Design review of a minibinder against a DUF1330 domain-containing protein

The target was a DUF1330 domain-containing protein from Bacteroidota.

Target sequence: MQLIQIFLPLIEKETKDFARNLYTEIRKELMENFGGITTYTRSPATGLWKEESDKTVKDKIIIYEVMAEDLNRDWWKQYKQNLEEQFQQDEIIIRTWKIDVL

Starting binder sequence: GLKAWMRRKPGDADGDRMFRLFSLAAGYFILRNVDQDEDAAADAAWREFKREVADDEFGPLFANSAEADRLFKAEFRRQFRRERELRRAANQ

The predicted pose of the binder on its target:
């Protein structure tokens, strides 16, 4: 099995309902495609990334985690692109590794 | 396209904010309505977006602009088709 983690930005400054409701729809899509989702929401969680030269980006993040029997790389590549467009991010990090589920 | 059009209004920072609002709204409406008619979904999304930004500083720029209407819906339809393709691939 593959464990997949999606690192989404937490949109704290946006007060419009459609911003909050987008996360709900993403969870629904992941549930439909993978049958289950685990969410890791920490406040105040801080993601630290080396972006470039001298700036550590301190963004609050949430993690949506799913499991898949196989990794469909073409599907995940397009899914990643769709998320990047929806959140207007240069990159949405998606990490995966093999696991055994007992 | 819509992003460039928004950036030509009152400066790049405000245009980027408006496009981020568009992108979040489009994402929501696309995912909620992915099984519906593309034109109906675009019309509904445009109507709701205008309502949500009506009190925003730049809301009036969208209220009676045929160009904004066309550009909004063109960009929405492009993203809608991408999501439809993603859903179709998952069901195969």
């Amino acid at each position: 099995m593959q464990l997949i983690q999606i690192f989404l930005p937490l949109i704290e400054k946006e007060t419009k309902d459609f911003a909050r409701n987008l996360y709900t729809e993403i969870r629904k899509e992941l549930m439909e495609n993978f049958g289950g989702i685990t969410t890791y929401t920490r406040s105040p969680a801080t993601g630290l990334w080396k972006e470039e030269s001298d700036k550590t980006v301190k963004d609050k993040i949430i993690i949506y985690e799913v499991m898949a029997e196989d990794l469909n790389r073409d599907w995940w590549k397009q899914y990643k692109q769709n998320l990047e467009e929806q959140f207007q991010q240069d990159e949405i990090i998606i990490r995966t590794w093999k696991i055994d589920v007992l | 396209g819509l992003k460039a059009w928004m950036r030509r209004k009152p400066g790049d920072a405000d245009g980027d904010r408006m496009f981020r609002l568009f992108s979040l709204a489009a994402g929501y409406f696309i995912l909620r309505n992915v099984d519906q008619d593309e034109d109906a979904a675009a019309d509904a999304a445009w109507r709701e977006f205008k309502r949500e930004v009506a009190d925003d500083e730049f809301g009036p720029l969208f209220a009676n602009s045929a160009e904004a209407d066309r550009l909004f819906k063109a960009e929405f339809r492009r993203q809608f088709r991408r999501e439809r393709e993603l859903r179709r691939a998952a069901n195969q």

All structures and binding effects described here came from computational prediction, and none was measured.

1. Once L31N/E52W/Q79H was made, the binder was predicted to grip the target far more loosely than the starting baseline did. Binder L31 had rested against target E25 and I26, Q79 against target E85, and E52 against target F18, with a backbone hydrogen bond to target K16. The mutant could not be placed reliably on the target, and no single mutation could be blamed.

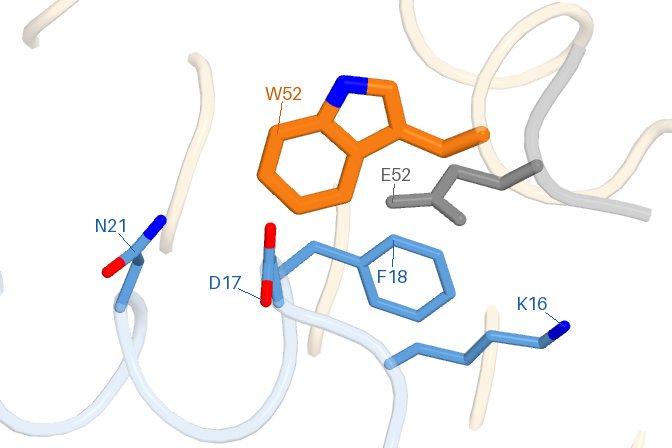
E52W is overlaid on the baseline pose near target K16, D17, F18 and N21, with the old side chain gray, the new one orange and target residues blue. In every panel, a dashed line is a polar contact in that particular model; the text counts only contacts that most of the models share.

2. E52L alone was a large predicted loss for binding. Leucine might have seemed a good neighbor for target F18, and it removed a negative charge near target D17, yet no dependable complex emerged. This helix 3 position apparently needed something that glutamate supplied, although the contacts did not reveal what.

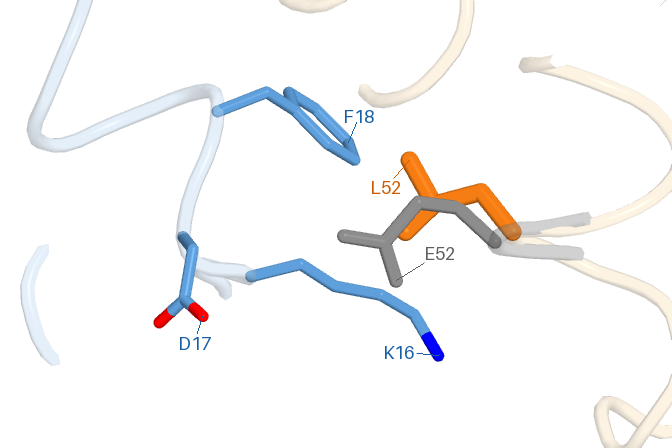
E52L is shown with target K16, D17 and F18.

3. In the model, Y28W left the binder about as sticky toward the target as the baseline. Tryptophan lay against target F18, N21, L22 and E25, just as tyrosine had, and binder F49 picked up a contact with target F18. This helix 2 site seemed to accept either large aromatic ring, and Y28 was retained.

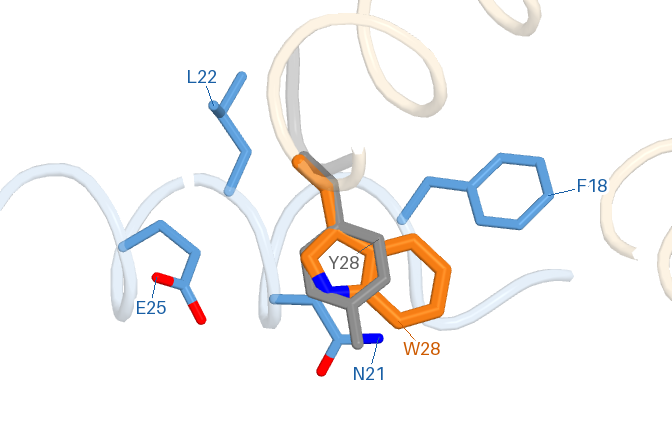
Y28W is shown with target F18, N21, L22 and E25.

4. With E52A/A63R/E83Q, predicted binding fell sharply. Binder E83, in helix 5, had hydrogen-bonded to target N82 while sitting near the like charge of target E29, whereas the loop residue A63 had no consistent partner. No reliable placement was found for the mutant. Given design 2, losing E52 was a plausible cause, though it was not isolated here.

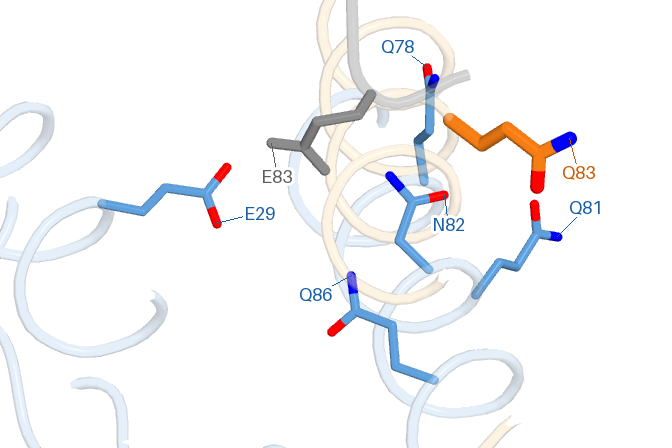
E83Q is overlaid on the baseline pose near target E29, Q78, Q81, N82 and Q86.

5. After L24I/A25I/A90H, the binder was expected to hold the target far more loosely than the baseline did. In helix 2, L24 had nestled against target I11, F18 and F87, and A25 against target F18, while A90 in helix 5 had met target W75. The new binding mode was uncertain. Adjacent beta-branched isoleucines may have suited the helix poorly, or histidine may have crowded the target's tryptophan.

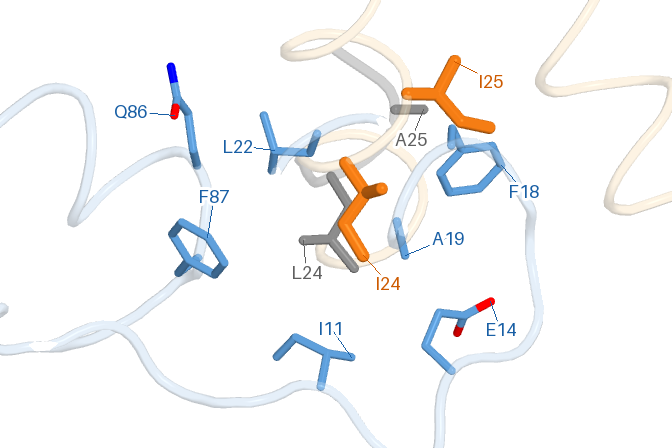
L24I/A25I is overlaid on the baseline pose near target residues including I11, F18, L22 and F87.

6. L31I/R32Y/E83D was a heavy loss for computed binding. Binder L31 had covered target E25 and I26, R32 had only grazed target E25, and E83 had hydrogen-bonded to target N82. Changed branching at position 31 or shorter reach at 83 could have spoiled the fit, but there was no trustworthy complex in which to check either idea.

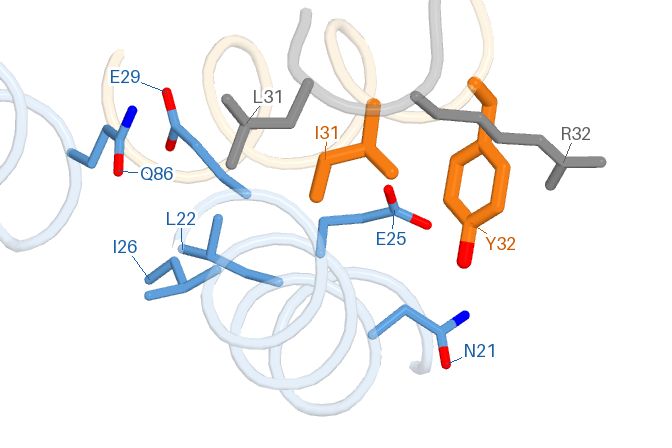
L31I/R32Y is overlaid on the baseline pose near target residues including E25, I26 and E29.

7. S23F/E75N/L86S rendered the modelled binder less sticky toward the target. Binder F23 touched target E85 and Q88 but lacked serine's hydrogen bond to the latter. N75 removed a like charge near target E85 and hardly reached it. S86 hydrogen-bonded to target W75 but gave up leucine's packing against target W75, Q78 and Y79. These losses probably outweighed the gains, which included a salt bridge from binder R17 to target E14.

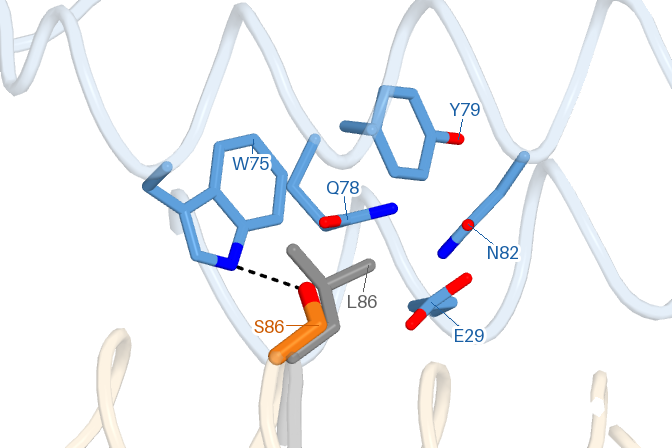
L86S is shown with target E29, W75, Q78, Y79 and N82.

8. With A25F, predicted binding went up. Alanine in this helix 2 position had already touched target F18, and phenylalanine kept that partner, presumably burying more of its nonpolar ring. Elsewhere, binder L86 gained a contact with target N82. As the only change, A25F accounted for the improvement, and it was carried forward in the new baseline.

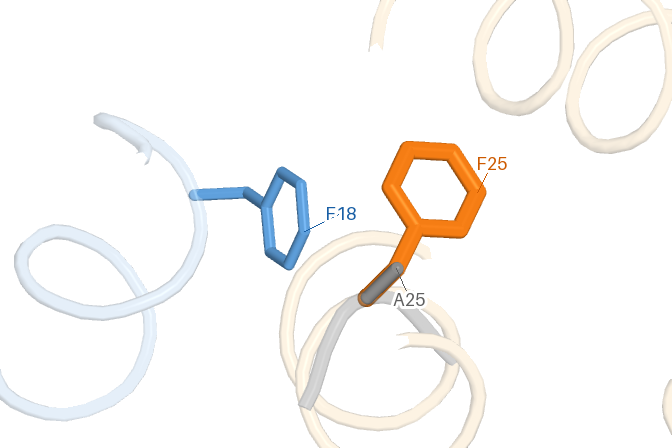
A25F is shown with target F18.

9. Once L24T/Y28H/R32Y was introduced, the predicted grip was far looser than that of the new baseline. Binder L24 and Y28 had together covered target I11, F18, L22 and F87, and R32 had leaned on target E25. The mutant found no convincing position on the target. Smaller, more polar residues at 24 and 28 likely matched that hydrophobic surface poorly, although R32Y may have contributed.

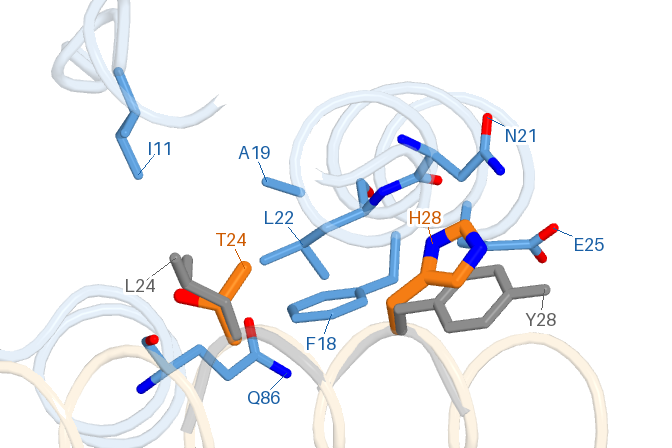
L24T/Y28H is overlaid on the baseline pose near target residues including I11, F18, L22 and E25.

10. F29Y was predicted to be binding-neutral. Although it lay in helix 2 beside binder Y28, position 29 made no lasting target contact with either ring. The added hydroxyl therefore seemed to have nothing to engage across the interface, and the baseline kept F29.

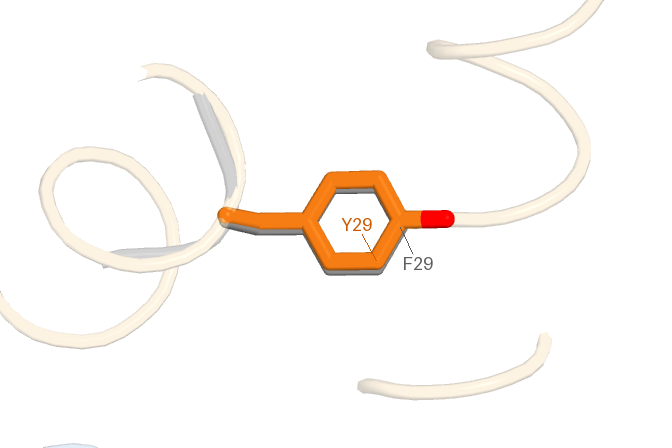
F29Y is shown with no target residue near enough to draw.

11. In the prediction, L24F/Y28K/E52K made the binder far less sticky toward the target. All three original residues had touched target F18, and replacing them left no well-defined complex. The design combined a bulkier residue at 24, a flexible charge in place of the ring at 28 and a charge reversal at 52, any of which could have disturbed the packing.

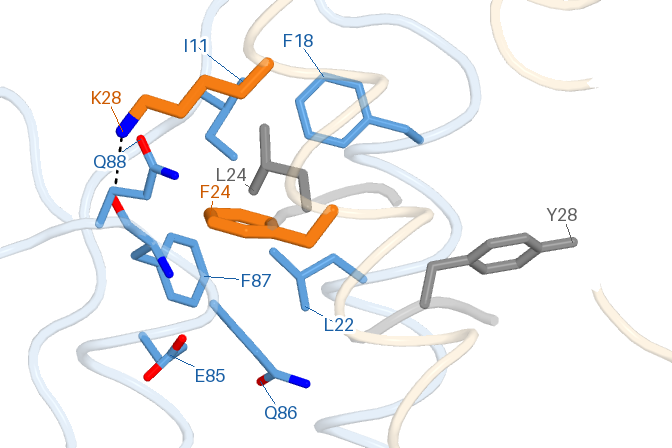
L24F/Y28K is shown with target residues including I11, F18, L22 and F87.

12. With Q79R/E83Q/A89Q, all in helix 5, computed binding rose. Binder R79 kept the contact with target E85 and added a salt bridge to it. Q83 preserved the hydrogen bond to target N82 and formed another with target E29, where like charges had faced each other. Q89 only brushed target W75 and Q78. Binder Y28 lost its contact with target E25, and R87 its salt bridge to target E29. Better charge matching probably explained the net gain, though no mutation was isolated, and all three joined A25F in the baseline.

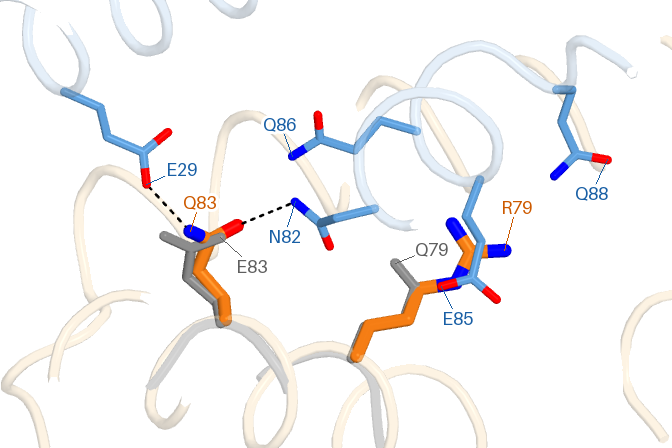
Q79R/E83Q is shown with target E29, N82, E85, Q86 and Q88.

13. After R20S/L24D/L31D, the binder was predicted to hold the target far more weakly than the baseline did. Binder S20 lost arginine's salt bridge to target E14. D24 paired with target K13 and still touched target F18, but left target I11 and F87. D31 lost target I26 and E29 and put a negative charge beside target E25. The new salt bridge seemed poor compensation for the lost hydrophobic packing and added repulsion.

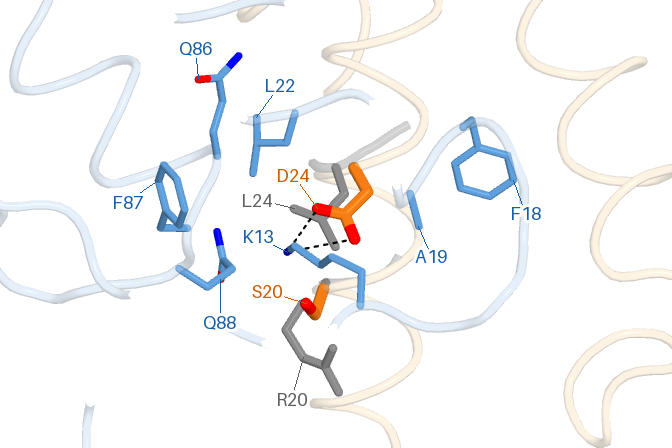
R20S/L24D is shown with target residues including K13, F18, A19, F87 and Q88.

14. S23N/R32E/R82I was about neutral for modelled binding and was not adopted. Binder N23 preserved the hydrogen bond to target Q88, and E32 still lay against target E25 despite their like charges. I82 traded arginine's contacts, including a salt bridge to target E85, for packing against target Q78. These positions appeared fairly tolerant, although opposing effects could have cancelled.

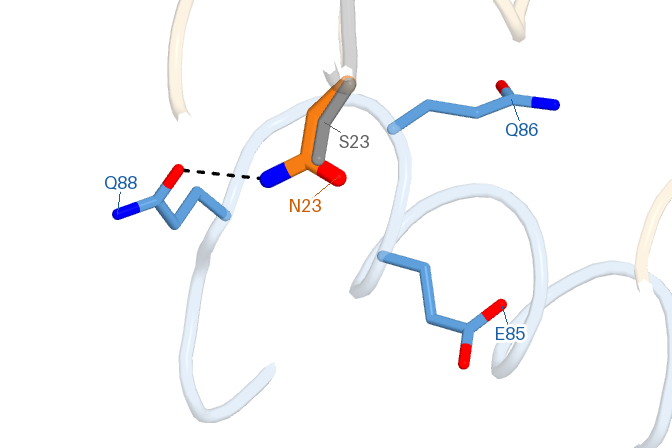
S23N is shown with target E85, Q86 and Q88.

15. L31D/R82S/R87H was predicted to render the binder much less sticky toward the target. Binder L31 had lain against target E25, I26 and E29, while R82 and R87 had formed salt bridges with target E85 and E32, respectively. No credible bound arrangement remained. Adding an acid while removing two arginines probably worked against this acidic face of the target.

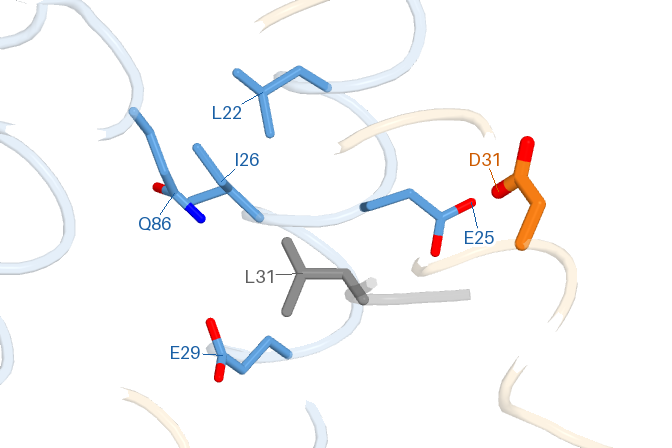
L31D is overlaid on the baseline pose near target residues including E25, I26 and E29.

16. With S23L/L24F/L86Y, expected binding dropped steeply. Binder L23 lost the hydrogen bond to target Q88, though its backbone bonded to target Q86. F24 kept leucine's hydrophobic partners and added target A19 and L22, but lost its own backbone bond to target Q86. Y86 gained a bond to the backbone of target Q78 but no longer packed against target W75 and Y79. Extra bulk apparently cost more in fit than it returned in contact.

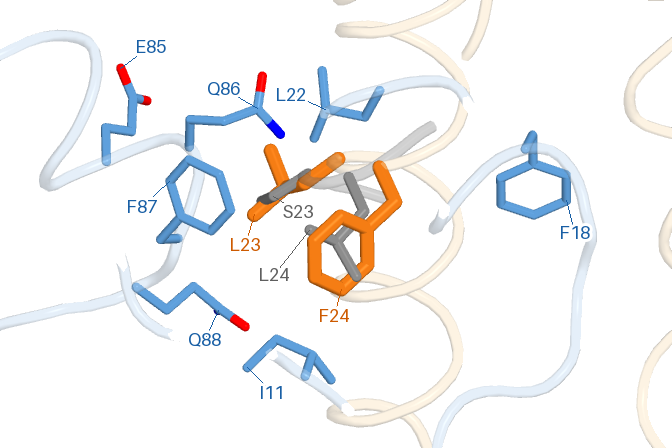
S23L/L24F is shown with target residues including I11, F18, L22, Q86, F87 and Q88.

17. Once R79A was made, the computed grip was far looser than the baseline's. Alanine lost both the packing and the salt bridge with target E85 and merely skimmed target Q88. The binder shifted, separating its R17 from target E14 and its S23 from target Q86 and Q88. This suggested that R79 helped hold helix 2 in place as well, though the roles of its length and charge were not separated.

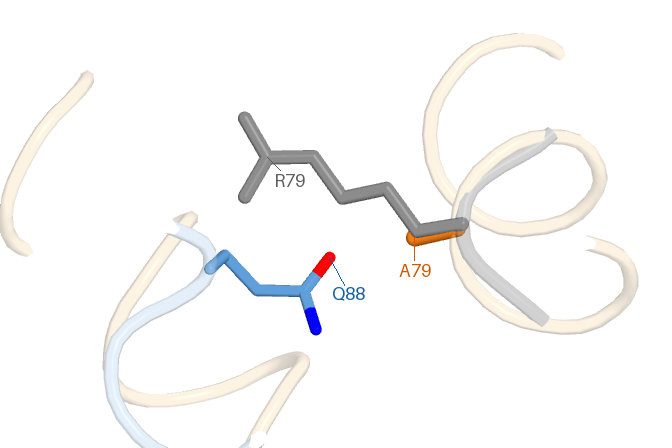
R79A is shown near target Q88, with the baseline binder overlaid on the new pose.

18. With R32V, predicted binding stayed about level. Valine rested against target E25 as arginine had. Nearby, binder Y28 regained target E25, while L31 lost target E29. Together with design 14, this suggested that position 32 did not need a positive charge, and the baseline was left unchanged.

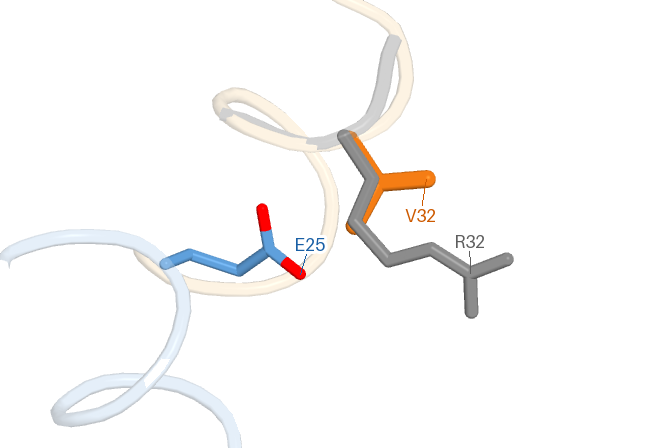
R32V is shown with target E25.

The best design overall was design 12, which carried A25F/Q79R/E83Q/A89Q. It was predicted to bind far better than the starting binder, with a confidently modelled interface.

Final binder sequence: GLKAWMRRKPGDADGDRMFRLFSLFAGYFILRNVDQDEDAAADAAWREFKREVADDEFGPLFANSAEADRLFKAEFRRRFRRQRELRRQANQ

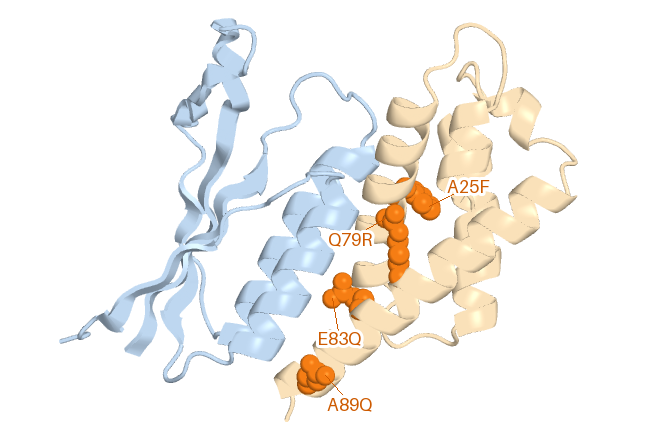
The final complex is shown with the target pale blue, the binder pale orange and the side chains of A25F/Q79R/E83Q/A89Q as orange spheres.

The predictions favored close hydrophobic cover of target F18 and its neighbors by binder helix 2: leucine at 24, phenylalanine at 25 and tyrosine or tryptophan at 28, with leucine at 31 against target I26. They also favored glutamate at binder position 52 and a small polar residue at 23, serine or asparagine, able to hydrogen-bond to target Q88.

Along helix 5, they favored side chains that complemented the target's acids: arginine at 79 facing target E85 and, within the same set of mutations, glutamine at 83 between target E29 and N82. Leucine at binder position 86 supplied packing against target W75 and Y79 that neither serine nor tyrosine reproduced. Binder positions 29 and 32, and possibly 82, offered some freedom.

The clearest mutations to avoid were E52L and R79A, each a large predicted loss on its own. Every design that replaced binder L24, L31 or L86, or put a large hydrophobic residue at 23, also lost predicted binding, although those warnings came only from combined mutations.